# A nanobody at the strands and helices of Gp34

Our target is the protein Gp34, with this sequence: MAHDLQKMMDGELVRLQLEIKKEQERRLAEKMIPVFGVWQSPINQYEFADPEQAISCAAGLLDKVLREVKDDLSKEGGLQGWNGNLLRIYVQHVNESDFAVLQPYLKDK

The site has two parts. One is a surface of strands carrying the target's Trp39, Ile43, Gln45, Glu47, Arg88 and Tyr90, with Pro42 in a loop. The other is a helical stretch presenting Asp98, Val101, Leu102 and Tyr105.

Our binder is a nanobody, which starts as: EVQLVESGGGVVQPGGSLRLSCVASRILSFPRSNAWYRQTPGNQRDWLATINPFGDTSYADSVKGRFTVSRDNAKNTVYLQMNSLRPEDTALYYCRDVLLDYWGQGTLVTVSS

Predicted structure:
């Protein structure tokens, strides 16, 4: 009786372990798609499928900021008229269903 | 499609507080950039606050120190905590997904004695 019950419990444990392994393999096989983005405070966000386009976007935004800083440094009062903000380049990995929602809004250039 | 629904608006006296909520109809697998705006009759929508995917926040000068934007990713909800309310804060308040340019219907806040 106790021995038979232990065999049943061990069998249930093995079955649970197999189900856990099967789910882990399913999650690993799920296609994740990288989306590349540029954030510029306070409200600018751009996302791209191509990382080179995200880099080009960030470089253009940085160049614009540096020109604005240069102009402000040339004026009386210096940087008081420029409000430097956060610039981030990032990657997000999204599943296929979320990518379908994002795809129409991704930038081509 | 993603839809945003604002709630928590109402009537409050000057100096009072309200917390607005913004819930997205679809939970995406990653944090969003969300912004709050407000609009009075005959005027364009004014930007108030933004929270980005990394939790960084930005505020318009008119609300800095009084309003706080936050996000609960588990609930897919963005909040706007409004303190020290003034009559000029009376407006229709909107939530926006910055990238997707989705807007809610708005929730009305009235600050009146």
């Amino acid at each position: 009786m106790a021995h038979d019950l232990q065999k049943m419990m061990d069998g249930e444990l093995v079955r649970l372990q197999l189900e856990i392994k099967k789910e882990q393999e399913r999650r690993l096989a799920e296609k994740m798609i990288p989306v590349f983005g540029v954030w510029q405070s306070p409200i600018n966000q751009y996302e791209f499928a191509d990382p080179e386009q995200a880099i080009s976007c960030a470089a253009g935004l940085l160049d614009k900021v540096l020109r604005e800083v240069k102009d402000d440094l040339s004026k009386e009062g210096g940087l008081q008229g420029w409000n430097g903000n956060l610039l981030r380049i990032y990657v997000q990995h999204v599943n296929e269903s979320d990518f379908a929602v994002l795809q129409p809004y991704l930038k081509d250039k | 499609e993603v839809q945003l629904v604002e709630s928590g608006g109402g009537v409050v006296q000057p100096g009072g507080s309200l917390r607005l909520s913004c819930v997205a109809s679809r939970i995406l697998s990653f944090p969003r950039s969300n912004a709050w705006y407000r609009q009075t009759p005959g005027n364009q929508r004014d930007w108030l606050a933004t929270i980005n995917p990394f939790g960084d926040t930005s505020y318009a000068d008119s609300v800095k120190g009084r309003f706080t934007v936050s996000r609960d990713n588990a609930k897919n909800t963005v909040y706007l905590q409004m303190n020290s309310l003034r009559p000029e804060d009376t407006a229709l308040y909107y939530c926006r997904d910055v990238l997707l340019d989705y807007w809610g219907q708005g929730t009305l806040v009235t600050v009146s004695s």

Residues are numbered sequentially along each chain, without an antibody numbering scheme. All structures and outcomes here are computed predictions, and real binding may differ. Each variant is built on the baseline, the best design so far, and its mutations are dropped unless it becomes the new baseline.

## CDR2 and the strand surface

We begin with Asn52→Leu/Phe54→Tyr. In CDR2, Asn52 rests against the target's Trp39, and Phe54 against its Arg88 and Tyr90. In this variant, the interaction is predicted to be greatly weakened. No reliable bound structure emerges, so we have no new contacts to explain why.

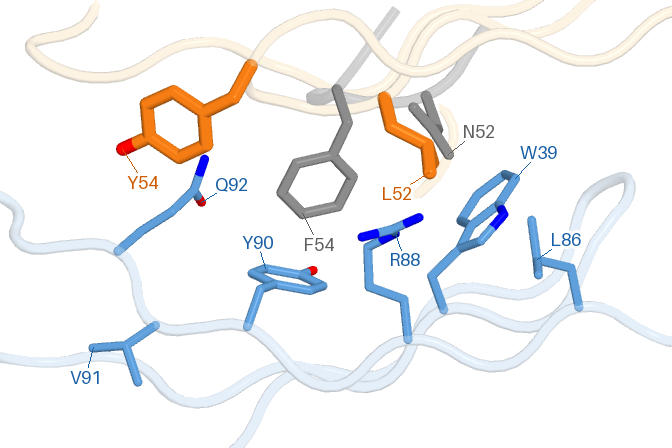
Asn52→Leu/Phe54→Tyr near the target's Trp39, Arg88 and Tyr90, with old side chains gray, new ones orange and target residues blue. Dashes in these pictures mark polar contacts in a single prediction; some don't hold up in repeat predictions, and the text doesn't count them.

Leu28→Pro/Phe54→Tyr pairs that same tyrosine with a change in CDR1, where Leu28 lies against the target's Asp98 and Val101. The pair sharply reduces predicted binding, and again the binder cannot be placed with confidence. Tyrosine's extra hydroxyl is a shared suspect, although proline could also distort CDR1.

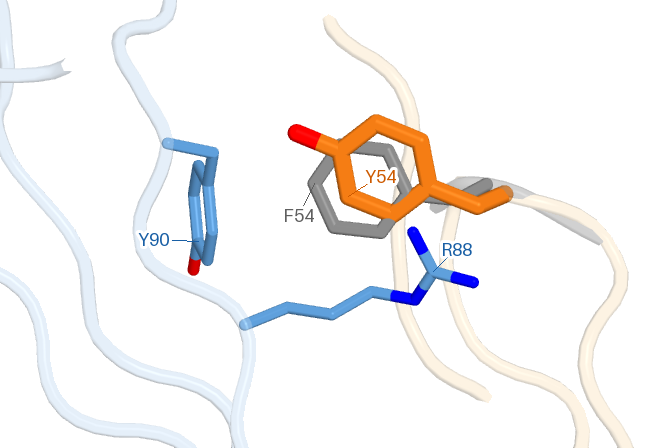
Phe54→Tyr beside the target's Arg88 and Tyr90.

Phe54→Glu/Leu99→Ile removes the ring beside the target's Arg88 and Tyr90 and reshapes a CDR3 leucine lying along its Gln45, Tyr46 and Glu47. With these in place, the binder is expected to underperform the baseline. Ile99 keeps the leucine's partners, but Glu54 touches only Tyr90, forming no salt bridge with Arg88. Position 54 may prefer a nonpolar side chain.

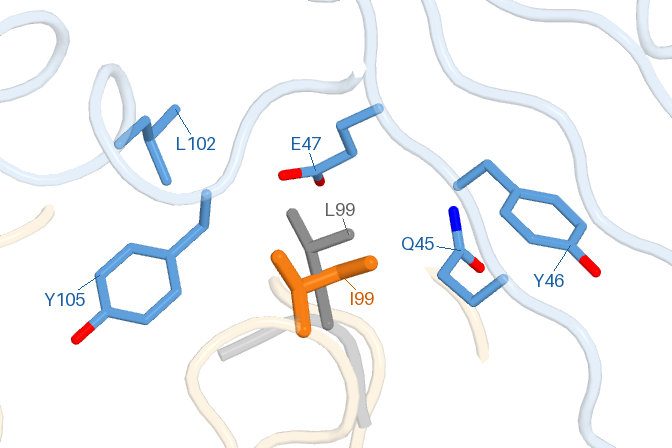
Leu99→Ile beside the target's Gln45, Tyr46 and Glu47.

## Around the target's Trp39, Pro42 and Ile43

Next comes Phe30→Asn/Thr50→Ile. Phe30 in CDR1 meets the target's Gln92, Val94 and Leu102, while Thr50 in CDR2 touches its Trp39 and Ile43 and hydrogen-bonds to its Pro42 backbone. Predicted binding drops. Asn30 gains a hydrogen bond to Gln92 but loses Leu102, and Ile50, lacking a hydroxyl, keeps only Ile43. One new polar contact probably cannot repay those losses.

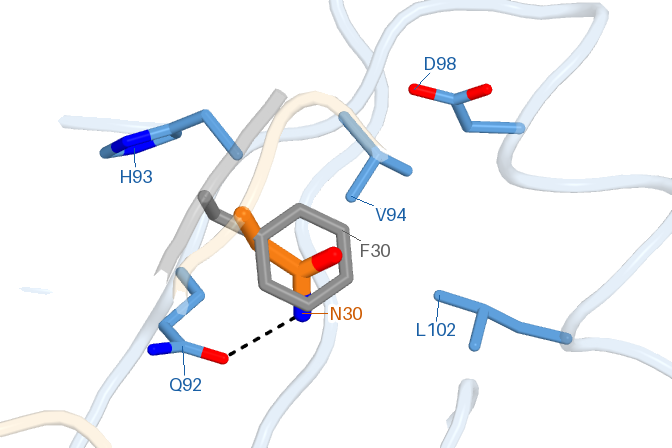
Phe30→Asn near the target's Gln92, Val94 and Leu102.

In Ile27→Gln/Val98→Pro, we change a CDR1 residue that grazes the target's Asp98 and a CDR3 residue resting on its Ile43. The predicted effect on target engagement is a reduction. Both replacements keep roughly the old contacts, but the binder's Thr50 loses Ile43 and its Leu99 loses Gln45, despite gains elsewhere. Proline's constrained backbone may shift how CDR3 sits.

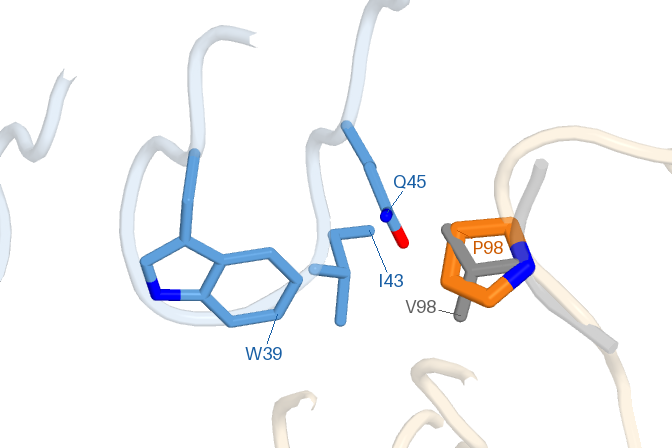
Val98→Pro near the target's Trp39, Ile43 and Gln45.

Ser58→Trp/Leu100→Phe enlarges a CDR2 residue touching the target's Pro42 and a CDR3 residue touching its Tyr105. In this variant, the modelled interaction is essentially preserved, so the baseline stays. Trp58 adds the target's Trp39 and Ser41, and Phe100 adds its Val101 and Leu102. However, the binder's Leu28 loses Val101 and its Arg26 loses a hydrogen bond to the target's Ser97, which may cancel the gains.

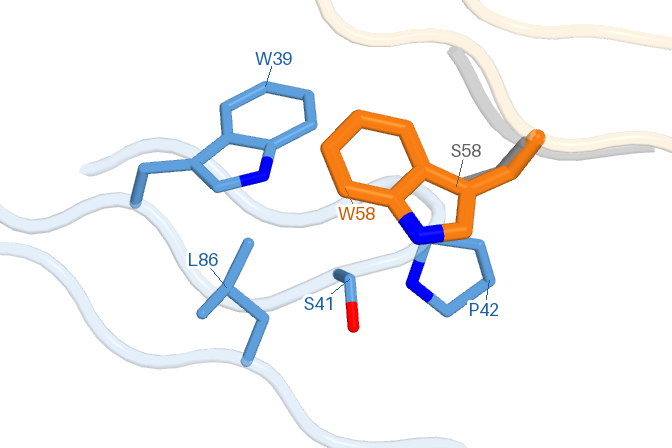
Ser58→Trp near the target's Trp39, Ser41 and Pro42.

Now take Pro31→Ala/Thr50→Leu. Pro31 in CDR1 only brushes the target's Gln92, whereas Thr50 holds that hydrogen bond to the target's Pro42 backbone. This combination greatly reduces predicted binding. Ala31 makes a backbone hydrogen bond to Gln92, but Leu50 touches only the target's Ile43. As with isoleucine at 50, the binder's framework Trp47 loses Pro42, suggesting that threonine helps seat its neighbours.

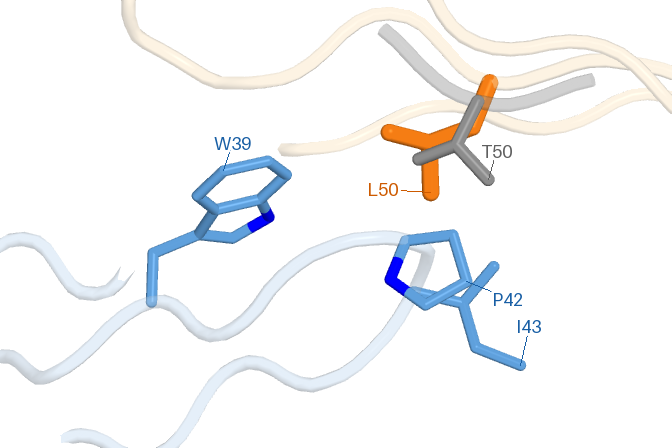
Thr50→Leu near the target's Trp39, Pro42 and Ile43.

## Charged residues across the site

Leu28→Glu/Leu99→Lys puts charges in place of two leucines, one on the target's Asp98 and Val101, the other along its Gln45, Tyr46 and Glu47. The binder is now predicted to fall short of the baseline. Glu28 makes a backbone hydrogen bond to Asp98 but gives up Val101. Lys99 bonds to the target's Tyr105 backbone, yet loses Tyr46 and forms no salt bridge with Glu47. Lost packing and like charges near Asp98 are plausible costs.

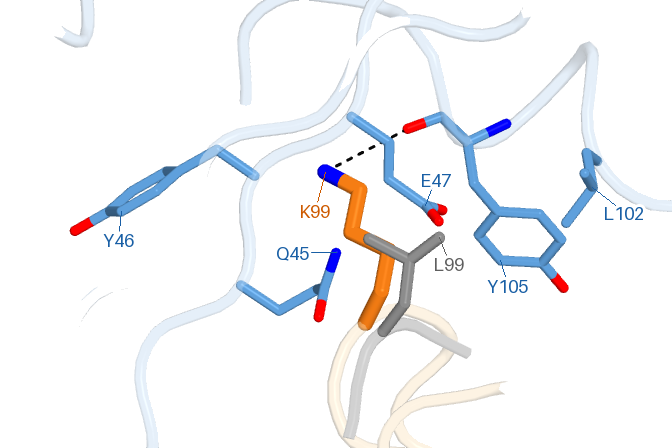
Leu99→Lys near the target's Gln45, Glu47 and Tyr105.

With Pro31→Val/Asp56→Tyr, we replace the proline that skims the target's Gln92 and a CDR2 aspartate that touches its Leu86 and forms a salt bridge with its Arg88. Computed binding falls. Val31 gains a backbone hydrogen bond to Gln92, while Tyr56 scarcely reaches Arg88. Losing the charge pair is a likely reason.

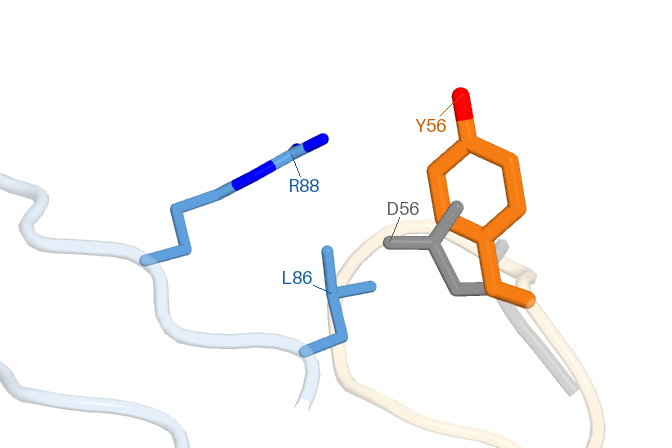
Asp56→Tyr beside the target's Leu86 and Arg88.

## CDR2 and CDR3 along the strands

Pro53→Phe/Ser58→Pro changes two CDR2 residues. Pro53 makes only glancing contact with the target's Gln45 and Gln92, and Ser58 sits against its Pro42. Predicted target engagement improves, and this becomes our baseline. Phe53 reaches the target's Tyr90, while Pro58 stays on Pro42. Aromatic packing and a stiffer backbone at 58 could each help, but we cannot separate them here.

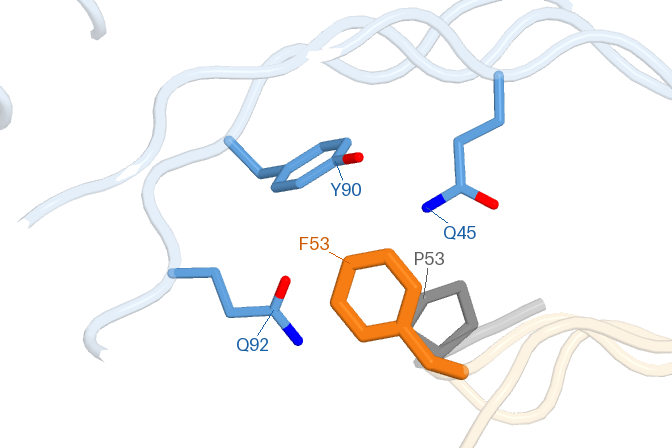
Pro53→Phe near the target's Gln45, Tyr90 and Gln92.

On that background we try Ser33→Met/Thr50→Leu. Both original residues touch the target's Trp39; Ser33 in CDR1 also hydrogen-bonds to its Gln45, and Thr50 to its Pro42 backbone. In this variant, the predicted interaction is severely weakened, with no dependable bound arrangement. Two small hydroxyl-bearing side chains have become larger and nonpolar, which may crowd the surface and leave polar partners unsatisfied.

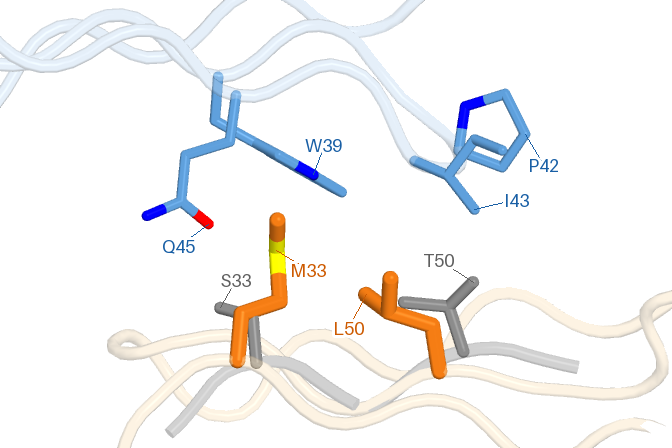
Ser33→Met/Thr50→Leu around the target's Trp39, Pro42 and Gln45.

Val98→Leu/Leu99→Ile is a conservative pair in CDR3. In this baseline, Val98 contacts the target's Trp39, Ile43 and Asn44, and Leu99 its Gln45 and Glu47. The mutations reduce predicted binding. Ile99 keeps both partners, but Leu98 loses Asn44, and the binder's Ser33 slips off Trp39. Shape seems to matter here as well as hydrophobicity.

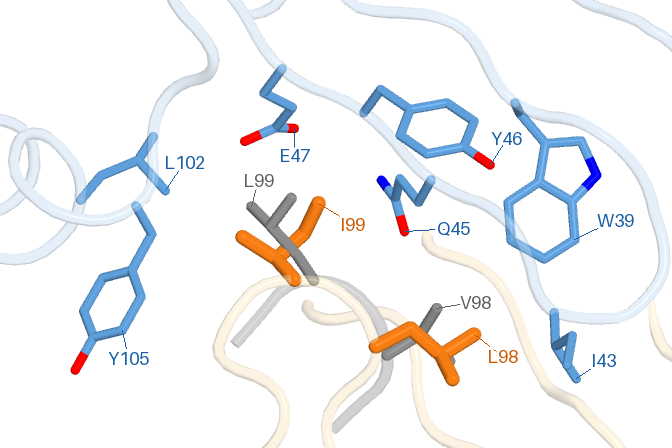
Val98→Leu/Leu99→Ile along the target's Trp39, Ile43, Gln45 and Glu47.

## The helical stretch

Ile27→Val/Leu100→Gly trims two side chains. Ile27 now lies against the target's Val101, and Leu100 against its Tyr105. So trimmed, the binder is expected to trail the baseline. Val27 has no consistent contact and Gly100 hardly meets Tyr105, although the binder's Leu99 picks up that ring. This stretch probably needs nonpolar side chains long enough to reach it.

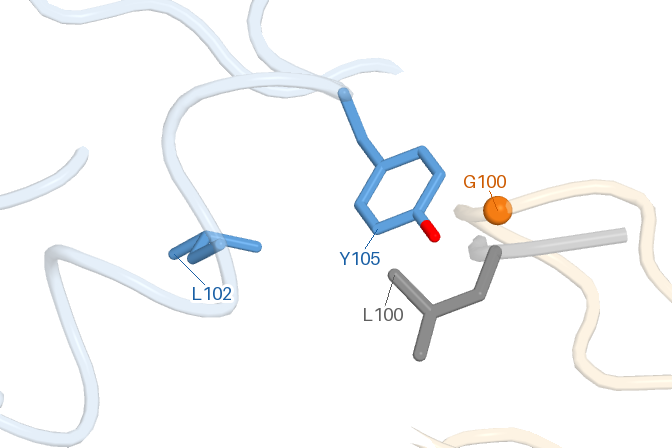
Leu100→Gly near the target's Leu102 and Tyr105.

Consider Leu28→Trp/Phe54→Leu. Leu28 covers the target's Asp98 and Val101, while Phe54 currently touches its Trp39, Arg88 and Tyr90. Predicted binding rises, and we carry both mutations forward. Trp28 extends to the target's Leu102, and the binder's Arg26 gains hydrogen bonds to the target's Ser97 and a salt bridge to Asp98. Leu54 keeps only Arg88. The contacts point to better coverage of the helix, though the leucine may also contribute.

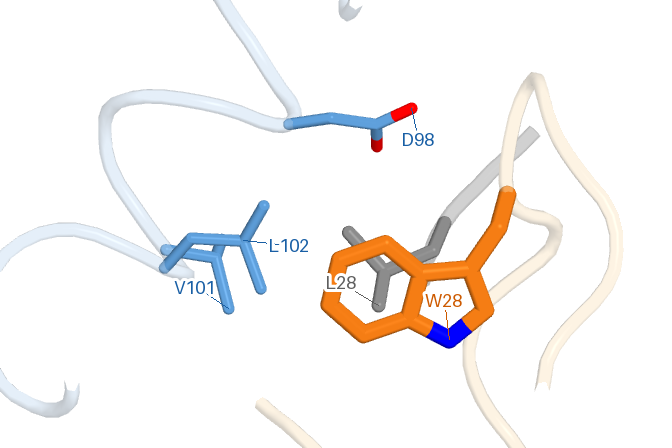
Leu28→Trp beside the target's Asp98, Val101 and Leu102.

## CDR1 between strands and helix

Arg32→Met/Ser33→Arg moves a positive charge along CDR1. Arg32 just grazes the target's Leu102, while Ser33 touches its Trp39 and hydrogen-bonds to its Gln45. The predicted effect on engagement is a steep decline. Met32 finds no stable partner, and Arg33 trades both serine contacts for a salt bridge with the target's Glu47. The binder's Arg96 also loses its hydrogen bond to the target's Ile43 backbone, so arginine's bulk may unsettle the neighbourhood.

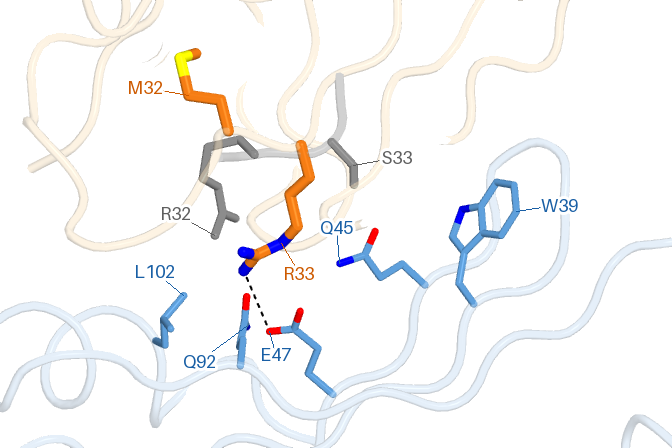
Arg32→Met/Ser33→Arg near the target's Trp39, Gln45 and Glu47.

Ser33→Asn/Leu99→Asn places amides at two positions that meet the target's Gln45, the serine by a hydrogen bond and the leucine by packing. In this variant, the modelled interaction is much weaker. Asn33 keeps the target's Trp39 but loses Gln45. Asn99 hydrogen-bonds to Gln45 while giving up the target's Tyr46 and Glu47, and the binder's Val98 loses the target's Ile43 and Asn44. The new bonds apparently cannot replace the close fit.

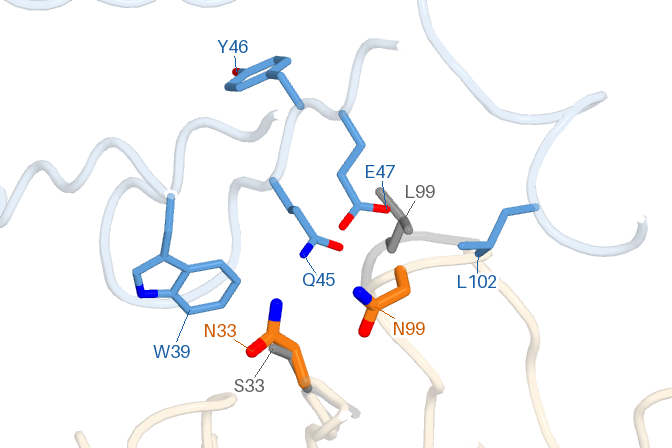
Ser33→Asn/Leu99→Asn near the target's Trp39, Gln45 and Glu47.

Trp28→Leu/Pro58→Ser restores two starting residues. Trp28 spans the target's Asp98, Val101 and Leu102, and Pro58 rests on its Pro42. Reverting them lowers predicted binding. Leu28 no longer reaches Leu102, the binder's Arg26 loses its salt bridge to Asp98, and Ser58 exchanges Pro42 for a hydrogen bond to the target's Ser41. We can infer that Trp28, Pro58 or both are contributing.

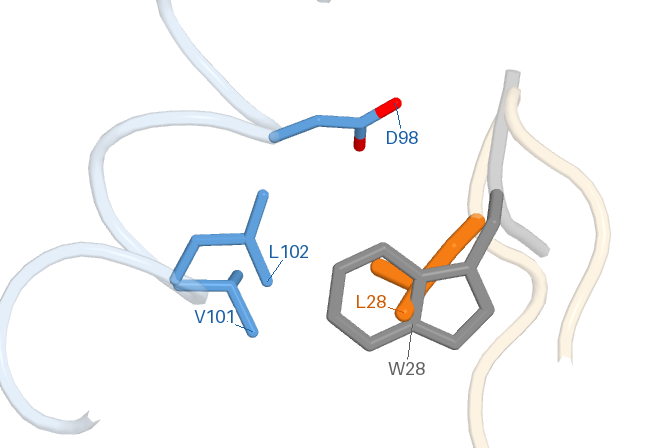
Trp28→Leu beside the target's Asp98, Val101 and Leu102.

Pro31→Tyr/Ser33→Gly enlarges the residue that brushes the target's Gln92 and removes the side chain serving its Trp39 and Gln45. With these in place, the binder is predicted to fall far below the baseline. Tyr31 makes no lasting contact, and Gly33 loses the hydrogen bond and is almost clear of Trp39. Shrinking position 33 seems no better than enlarging it, perhaps because serine supplies both the size and the hydroxyl that fit.

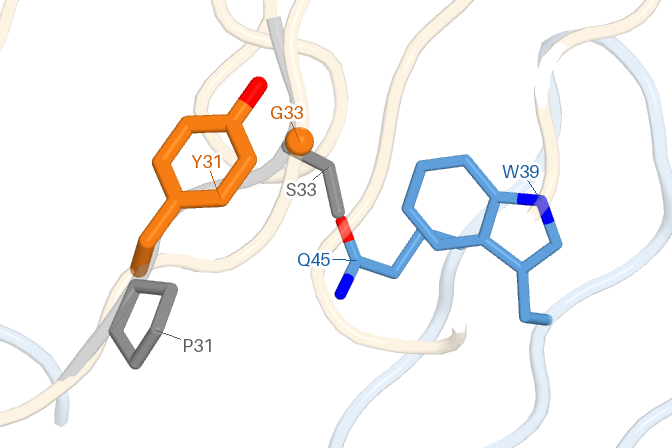
Pro31→Tyr/Ser33→Gly near the target's Trp39 and Gln45.

## The whole interface

The best design carries Leu28→Trp/Pro53→Phe/Phe54→Leu/Ser58→Pro. It is predicted to bind far better than the starting nanobody, with moderate confidence in the modelled interface.

Its sequence is: EVQLVESGGGVVQPGGSLRLSCVASRIWSFPRSNAWYRQTPGNQRDWLATINFLGDTPYADSVKGRFTVSRDNAKNTVYLQMNSLRPEDTALYYCRDVLLDYWGQGTLVTVSS

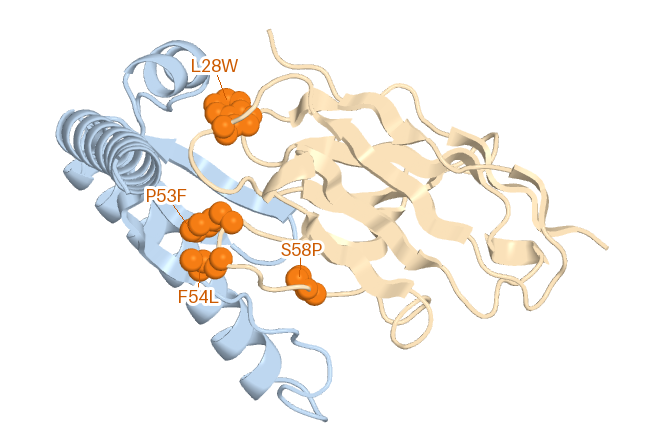
The final complex, with the target pale blue, the binder pale orange and the side chains that differ from the start as orange spheres.

So what does Gp34 want? Because mutations came in pairs, each preference is an inference. On the strands, the predictions favor small hydroxyl-bearing residues: the binder's Ser33 and Thr50, which flank the target's Trp39 and hydrogen-bond to its Gln45 and its Pro42 backbone. Every variant replacing either fares worse. Around them, the predictions favor the binder's Phe53 against the target's Trp39 and Tyr90, nonpolar Leu54 and acidic Asp56 at the target's Arg88, and Pro58 on its Pro42. In CDR3, the binder's Val98 and Leu99 suit the target surface from Ile43 to Glu47 better than their close relatives together do.

On the helix, the predictions favor substantial nonpolar side chains: the binder's Trp28 and Phe30 over the target's Leu102 and its neighbours, and leucine, or possibly phenylalanine, at binder position 100 against the target's Tyr105. The binder's Arg26 supplies the charge opposite the target's Asp98.

The predictions argue against tyrosine at binder position 54, charged or polar replacements at 28, 30 and 99, and giving up established packing for an isolated hydrogen bond or salt bridge.